Mutating a nanobody against a Leptospira monooxygenase

A helical glutamate, with a lysine one turn before it and a valine one turn after, puts acidic, basic and nonpolar chemistry side by side on our target, an antibiotic biosynthesis monooxygenase from Leptospira. The binder is a nanobody that covers this helix and reaches a nearby loop and strand. All structures and binding outcomes here are computer predictions, not measurements.

Target sequence: MFQNENENKDVPSELIVEWAPFTLSEGKDENLLLNASTVLQSDFLSKQEGFIRRELLKGPDNRWVDLVYWKNKEAAEKAMENASVSSACSQYFNLMTEADHNNPGEGVSLFTAKRIYN

Starting nanobody: QVQLVESGGGLVQAGGSLRLSCAASGSDFRIYSMGWYRQAPGKQRELVAAIRNDGKPGYADSVKGRFTISRGNAKNTVYLQMNSLSVEDTAVYYCAAMAMTYDEVFGGSIIRMYWGQGTQVTVSS

Modelled complex:
């Protein structure tokens, strides 16, 4: 049986894009979210190993998306573990509605970037 | 699905101590990060202390040095030892569990939070 002699052992680490949609809770001021977002960035995300960049996007009907770019999947997963003990993360999360268990597409998702066009 | 029951709240004089317990059932306790949150009247719910499934703790600045979180995995229980209590610590304290779960529809991970019903802590002057 031939083994693949051209096996790619040095597959480059692939960029991970974290897609984190959320809805801002009714009655919460957008400025409160933006202030908490700034604290989250300075006190937590910028310090995580493998953090690359973050974009906070506003959509319609109080819907928002955090896009966070990680060096690899391990970095993204480690950051999620660290977030569970972070006061800045907790304050940020408290501004959101909880995910609806009957609508499973509203959670955080990790994507591998396959192509980047500049 | 995990269920959480808090106990140990009550009335205590300033400078005193309380120990809160949160018993978890219905799911494997070891997969969760566990935490204590509190909400005083007219204020937002805030993180007090949390502990990862590997035992690493984290604390709000307002309670560092006074409160200690710990977990007993054999008993499926998380504890909050609260020392040097002051009136500003008066609140309903909630136990919470957080886990990352897989969303089969989209093929991505989602965060699930589970909450207890809360236990009142009242600190008198």
């Amino acid at each position: 049986m031939f083994q693949n002699e051209n096996e790619n052992k040095d597959v480059p680490s692939e960029l991970i894009v974290e897609w984190a949609p959320f809805t801002l809770s009714e009655g919460k001021d957008e400025n409160l979210l933006l202030n908490a977002s700034t604290v989250l960035q300075s006190d937590f995300l910028s310090k995580q190993e493998g953090f690359i960049r973050r974009e906070l996007l506003k959509g319609p009907d109080n819907r928002w998306v955090d896009l966070v770019y990680w060096k690899n999947k391990e970095a993204a997963e480690k950051a999620m573990e660290n977030a569970s003990v972070s006061s800045a993360c907790s304050q940020y999360f408290n501004l959101m509605t909880e995910a609806d268990h009957n609508n499973p597409g509203e959670g955080v998702s990790l994507f591998t970037a396959k192509r980047i066009y500049n | 699905q995990v269920q959480l029951v808090e106990s140990g709240g009550g009335l205590v004089q300033a400078g005193g101590s309380l120990r809160l317990s949160c018993a978890a059932s219905g799911s494997d306790f070891r997969i969760y990060s566990m935490g204590w949150y509190r909400q005083a009247p007219g204020k937002q719910r805030e993180l007090v202390a949390a502990i990862r499934n590997d035992g690493k703790p984290g604390y709000a600045d307002s309670v560092k040095g006074r409160f200690t979180i710990s977990r007993g995995n054999a008993k499926n229980t998380v504890y909050l030892q609260m020392n040097s209590l002051s009136v500003e610590d008066t609140a309903v304290y909630y136990c919470a569990a957080m886990a990352m779960t897989y969303d089969e529809v989209f093929g991505g991970s989602i965060i699930r939070m589970y909450w207890g019903q809360g236990t009142q802590v009242t600190v008198s002057s």

Numbering runs sequentially along each chain and follows no antibody scheme. At the start, binder R52 forms a salt bridge with that glutamate, target E81, while CDR3 lies against target M80, S84, P104, V108, S109 and F111. Each step mutates the reference, meaning the best nanobody so far, and is compared with it.

Step 1 makes S33G in CDR1, and the predicted effect is negative. The serine hydrogen-bonds to target S84. Glycine removes the hydroxyl and loosens the backbone, which may matter in this starting background, but the variant cannot be placed reliably enough to tell. The starting design remains the reference.

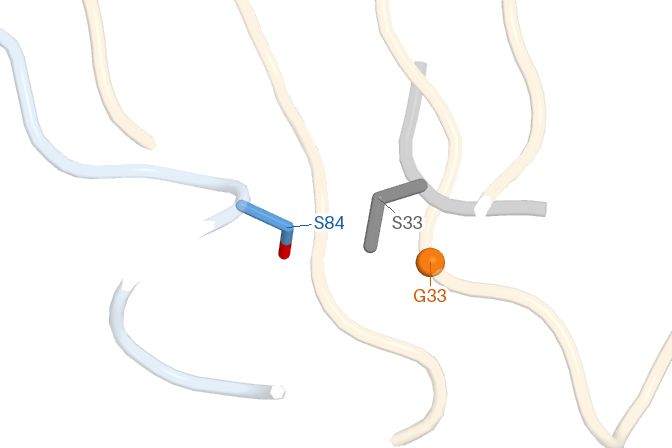
Binder S33G beside target S84, with the old side chain in gray, the new in orange and target residues in blue. Only one of the repeated predictions is pictured each time, with dashes for its possible hydrogen bonds; the text follows the consensus of the predictions, so the two can differ.

Step 2, R52V+V105I, leaves the modelled interface about level. In CDR2, R52 touches target E81, N82 and V85 but brings its positive charge close to target K78. Valine keeps only the V85 packing, while binder D54 gains a salt bridge to target K78 and binder W115 a hydrogen bond to the target N102 backbone. Gains and losses plausibly cancel, and binder position 105 makes no lasting contact either way. Neither mutation is kept.

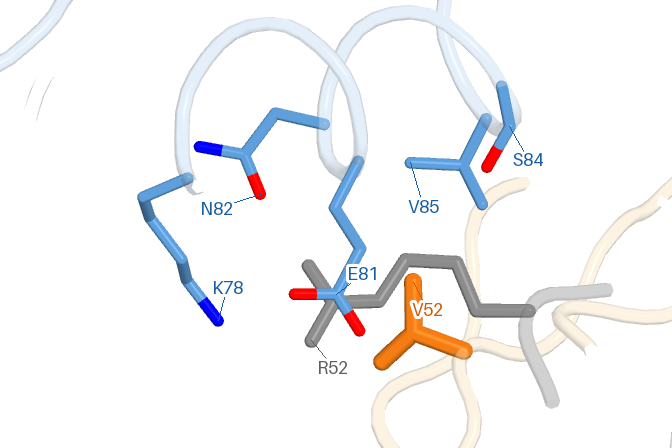
Binder R52V with target K78, E81, N82, S84 and V85.

With G58H+V105L+S109R in step 3, the modelled interface deteriorates. Binder G58 only grazes target V85, binder S109 grazes target V108 and S109, and binder V105 has no stable partner. All the replacements are larger, so crowding is possible, but no dependable pose emerges to identify a cause. The reference stands.

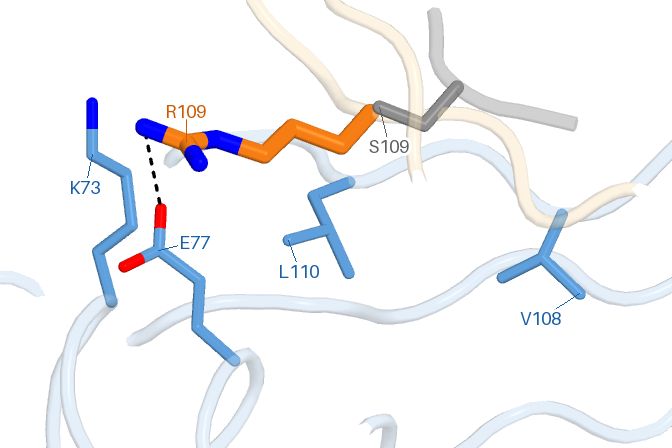
Binder S109R with target K73, E77, V108 and L110.

Step 4 tries K56D in CDR2, with a negative predicted effect. The lysine only brushes target V85, and the variant's placement is uncertain, so contacts explain little. One possibility is that another acid beside binder D54 is unwelcome near target E81. The lysine stays.

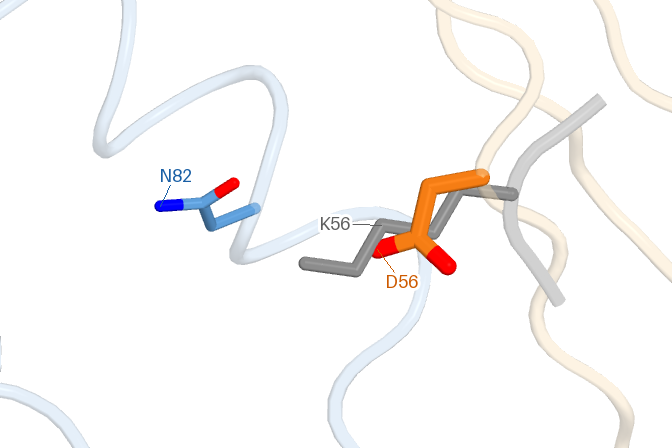
Binder K56D near target N82.

Step 5 introduces I111T in CDR3, and the modelled interface improves. Isoleucine simply rests against V108 on the target strand. Threonine keeps that contact, reaches target M80 and hydrogen-bonds to the V108 backbone, and the two main chains also bond there. Because threonine is branched like isoleucine but carries a hydroxyl, it probably suits a strand with free backbone groups. Elsewhere, binder Q44 bonds to the target N94 backbone and binder S109 meets target L110, while binder M100 leaves target M80. I111T enters the reference.

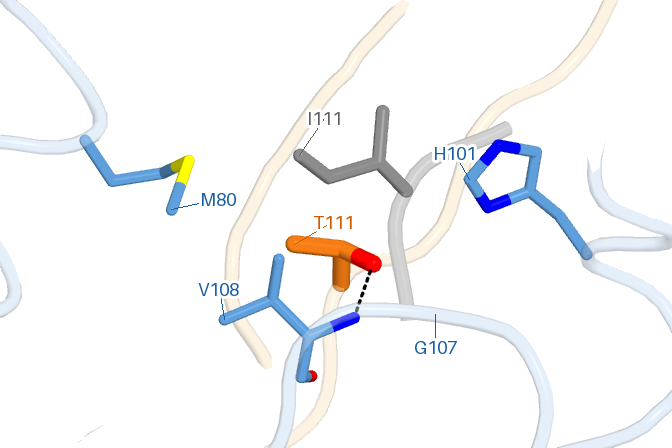
Binder I111T with target M80, H101, G107 and V108.

For A50V+F106I+I110R in step 6, the predicted effect is strongly negative. In the reference, binder A50 sits against target V85, binder F106 against target P104, S109 and F111, and binder I110 against target P104. These largely nonpolar contacts face changes in size, shape and charge all at once, and no trustworthy complex results. The blame cannot be divided, and the set is dropped.

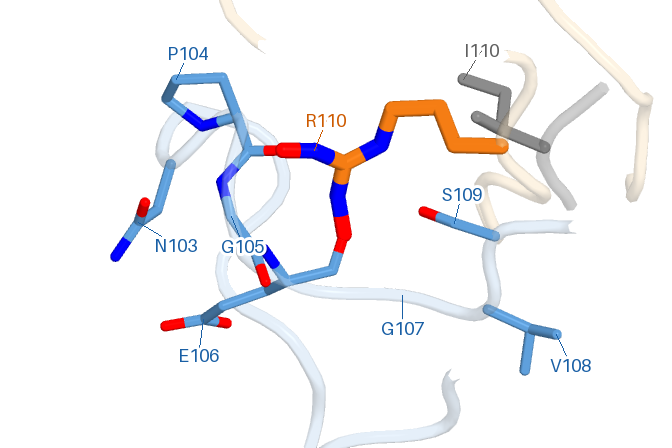
Binder I110R beside the target segment from N103 to S109.

Step 7 is I110V, and the modelled interface deteriorates. Valine, a carbon shorter, loses the packing against target P104 and only skims target V108 and S109. Binder M100 regains target M80, but binder Q44 loses its bond to target N94. The longer side chain seems useful in this version of CDR3, and the reference keeps it.

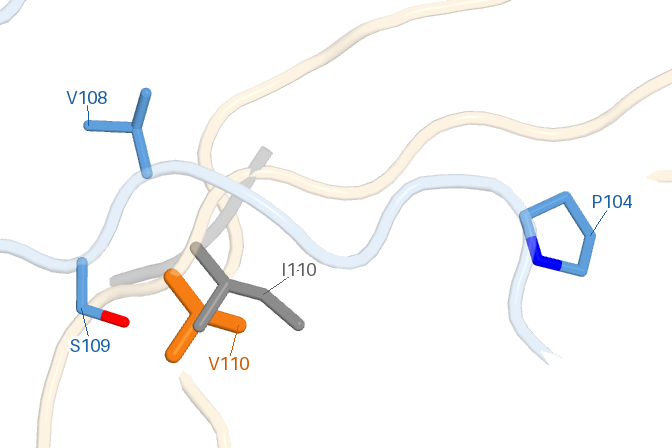
Binder I110V with target P104, V108 and S109.

In step 8, R52T has a positive predicted effect. Threonine gives up the arginine's hydrogen bond to target N82 but still lies against target E81 and V85, without placing a positive charge near target K78. Binder N53 now hydrogen-bonds to target E81 through both backbone and side chain, and binder Q44 packs against target N94. Valine also removed the charge in step 2, so keeping contact with E81 may be what distinguishes threonine. R52T is carried forward.

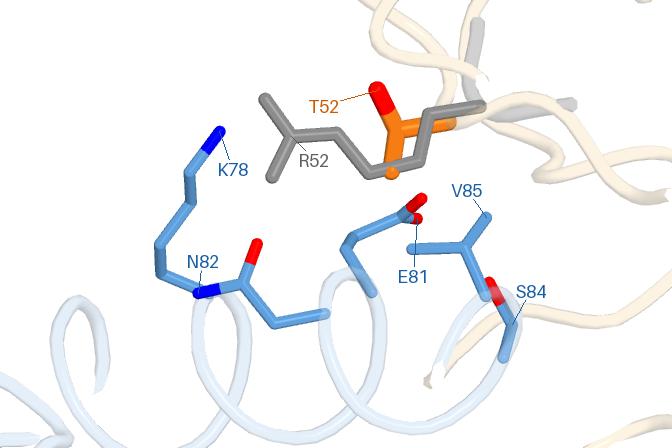
Binder R52T facing target K78, E81, N82, S84 and V85.

Step 9 combines Y32N+S33N+R112S, and the modelled interface deteriorates sharply. Binder positions 32 and 112 make only glancing contacts before and after. At binder position 33, asparagine trades the hydrogen bond to target S84 for packing there and a bond to the target M80 backbone. The nanobody shifts, its framework residues Q44 and L47 lose target N94 and S90, and binder D54 approaches the like charge of target E81. Extra bulk at 33 could drive the shift, though that mutation is not tested alone. None is kept.

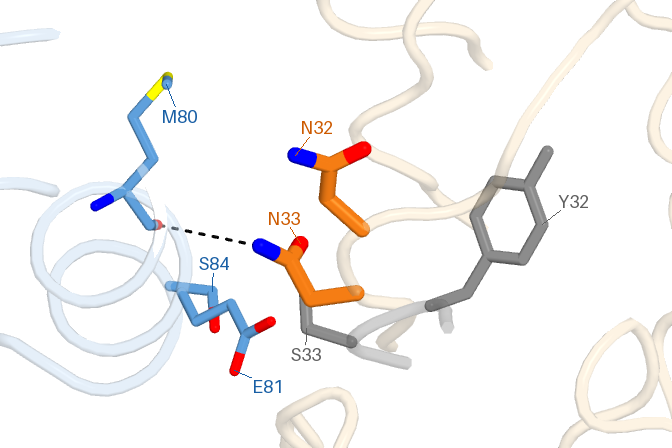
Binder S33N and Y32N with target M80, E81 and S84.

A50W+R112N+M113Y, in step 10, has a large negative predicted effect. Beforehand, binder A50 contacts target V85, binder R112 lightly touches target H101 and N102, and binder M113 packs against H101 while its backbone bonds to N102. The variant finds no convincing position. Tryptophan may be too big for the alanine's space, but the CDR3 mutations could also be responsible. The reference is unchanged.

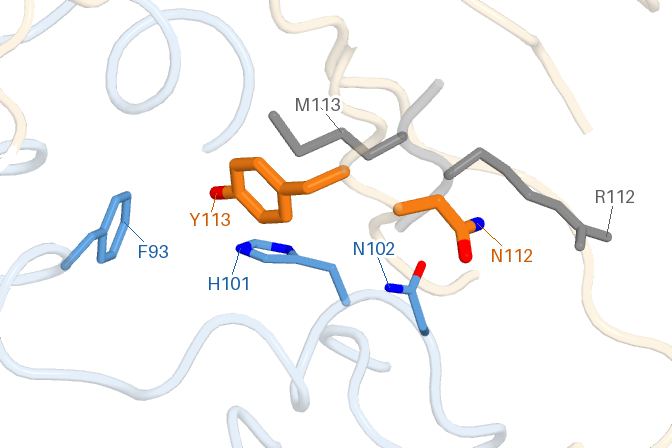
Binder M113Y and R112N with target F93, H101 and N102.

Step 11 brings Y32F+M98L+R112Y, and the modelled interface improves. Where arginine made only marginal contact, binder Y112 lies against target A99, H101 and G107 and hydrogen-bonds to the target N103 backbone. A flat ring with a polar tip seems well matched to this loop. Binder F32 settles against target E77, M80 and E81, and binder L98 keeps the methionine's contacts with target M80 and S84. Among other changes, binder R30 gains a salt bridge to target E77, while binder N53 lets go of target E81. The mutations share the credit and all join the reference.

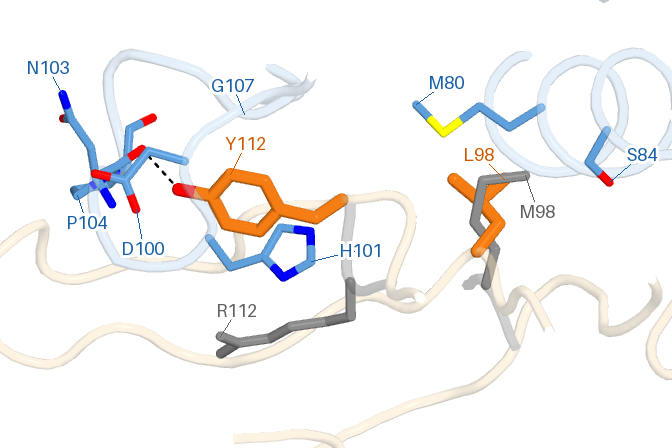
Binder R112Y and M98L with target M80, S84, H101, N103 and G107.

Step 12 makes I110D, and the predicted effect is strongly negative. The isoleucine covers target P104 and G107, which offer no positive charge to pair with an acid. The variant has no reliable pose, but the cost of stripping water from a carboxylate is a reasonable explanation. The mutation is discarded.

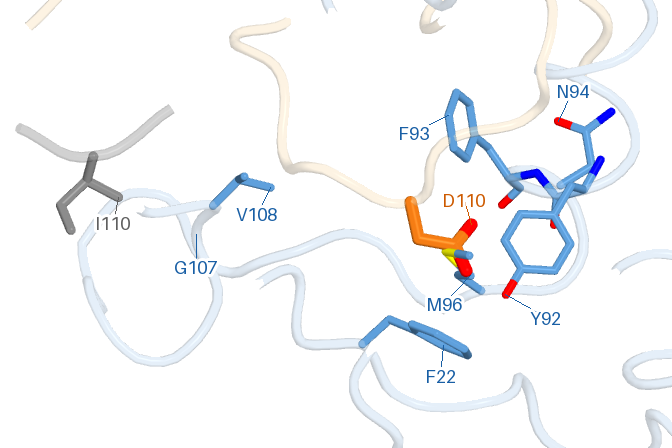
Binder I110D, laid onto the earlier design's pose, with target residues including F93, M96, G107 and V108.

After T52H in step 13, the modelled interface deteriorates greatly. Histidine retains contact with target E81 and V85, adds target N82 and bonds to the E81 backbone. Elsewhere, although binder L47 gains V85, binder A50, L98 and Q44 lose contacts with target V85, S84 and N94, respectively. The rigid ring may disturb how its neighbours sit, so a residue that looks better locally can still cost the whole interface. Threonine stays.

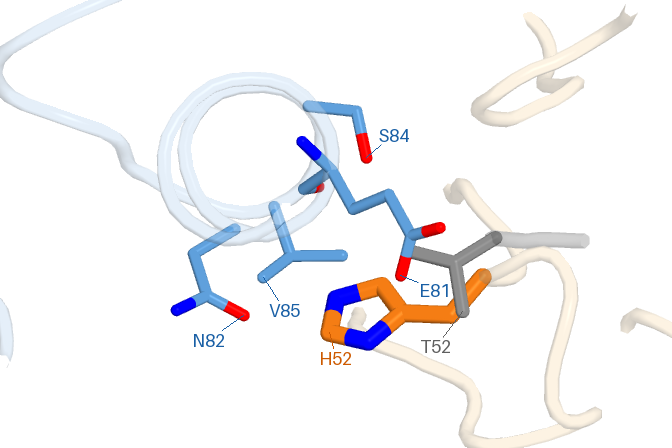
Binder T52H with target E81, N82, S84 and V85.

Step 14 pairs N53S+K56R in CDR2, and the predicted effect is positive. The lysine hardly reached the helix, whereas arginine forms a salt bridge with target E81 and a hydrogen bond to target N82, despite lying near target K78. Binder S53 just touches E81, where asparagine had no consistent contact. Arginine is the likelier contributor, which would fit the K56D result, but the two mutations are not separated. Both are kept.

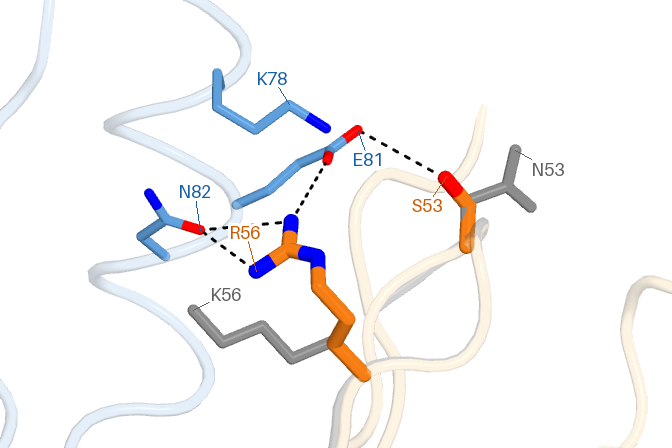
Binder K56R and N53S with target K78, E81 and N82.

With S33G+F106I+I110V in step 15, the modelled interface improves. Binder G33 loses the hydrogen bond to target S84, binder I106 keeps target P104, and binder V110 keeps target G107 but releases P104. In the framework, binder Y37 meets target S90 as binder L47 moves from S90 to target V85. S33G and I110V were each unfavorable alone in earlier references, so their effects appear to depend on context. A small reseating of the framework may help, since the local contacts do not explain the gain. This variant becomes the reference.

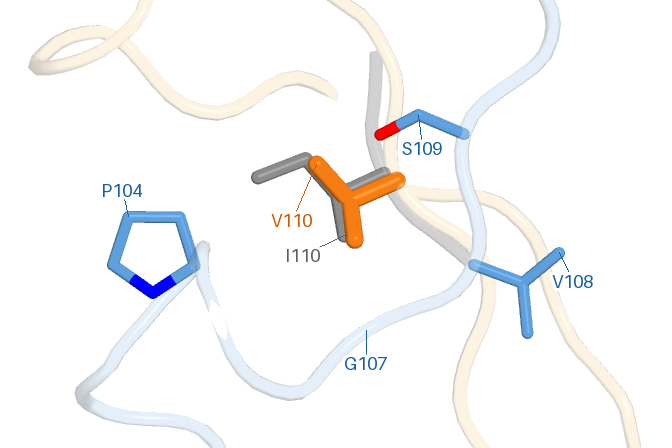
Binder I110V with target P104, G107, V108 and S109.

Step 16 tries F32Y, and the predicted effect is neutral. Either ring lies against target E77, M80 and E81, so the hydroxyl seems to matter little. This also suggests that Y32F was not the main source of the gain in step 11. Phenylalanine is retained.

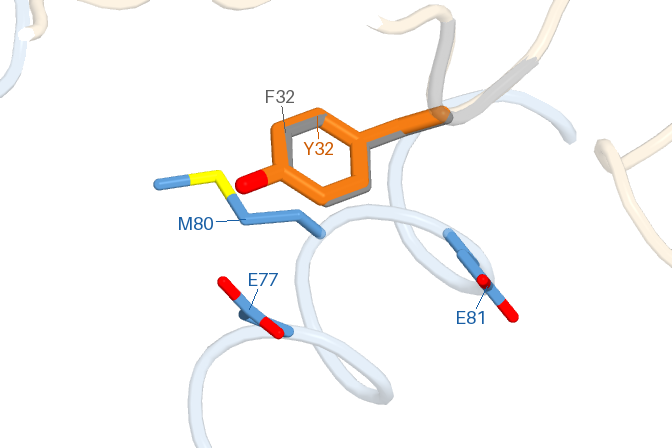
Binder F32Y with target E77, M80 and E81.

The best design overall comes from step 15 and carries Y32F+S33G+R52T+N53S+K56R+M98L+F106I+I110V+I111T+R112Y. Its interface is confidently modelled and is predicted to be far better than the starting one.

Final nanobody: QVQLVESGGGLVQAGGSLRLSCAASGSDFRIFGMGWYRQAPGKQRELVAAITSDGRPGYADSVKGRFTISRGNAKNTVYLQMNSLSVEDTAVYYCAALAMTYDEVIGGSVTYMYWGQGTQVTVSS

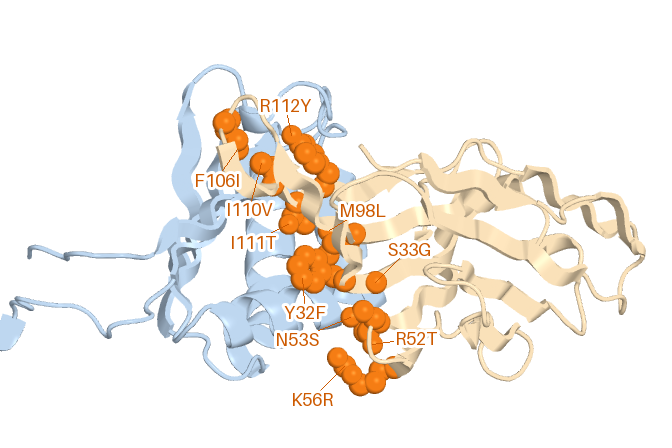
The final complex, with the target in pale blue, the binder in pale orange and side chains that differ from the start as orange spheres.

Along the target helix, the predictions favor a compact, uncharged threonine at binder position 52 against target E81 and V85, with an arginine at binder 56 supplying the salt bridge to E81. An aromatic ring at binder 32 and a nonpolar side chain at binder 98 cover target M80, and binder A50 and L47 rest on target V85. Along the target loop and strand, they favor threonine at binder 111, where the main chain pairs with target V108, tyrosine at binder 112 against target H101 and G107, and nonpolar residues at binder 106 and 110 over target P104 and G107.

On the binder, the predictions disfavor aspartate at 56 or 110 and histidine at 52. Larger residues at 33 and 50 also look risky, although they appear only alongside other mutations. Trimming positions 33 and 110 to glycine and valine is favored only in combination and in a later background, so such mutations are best judged within the design that will carry them.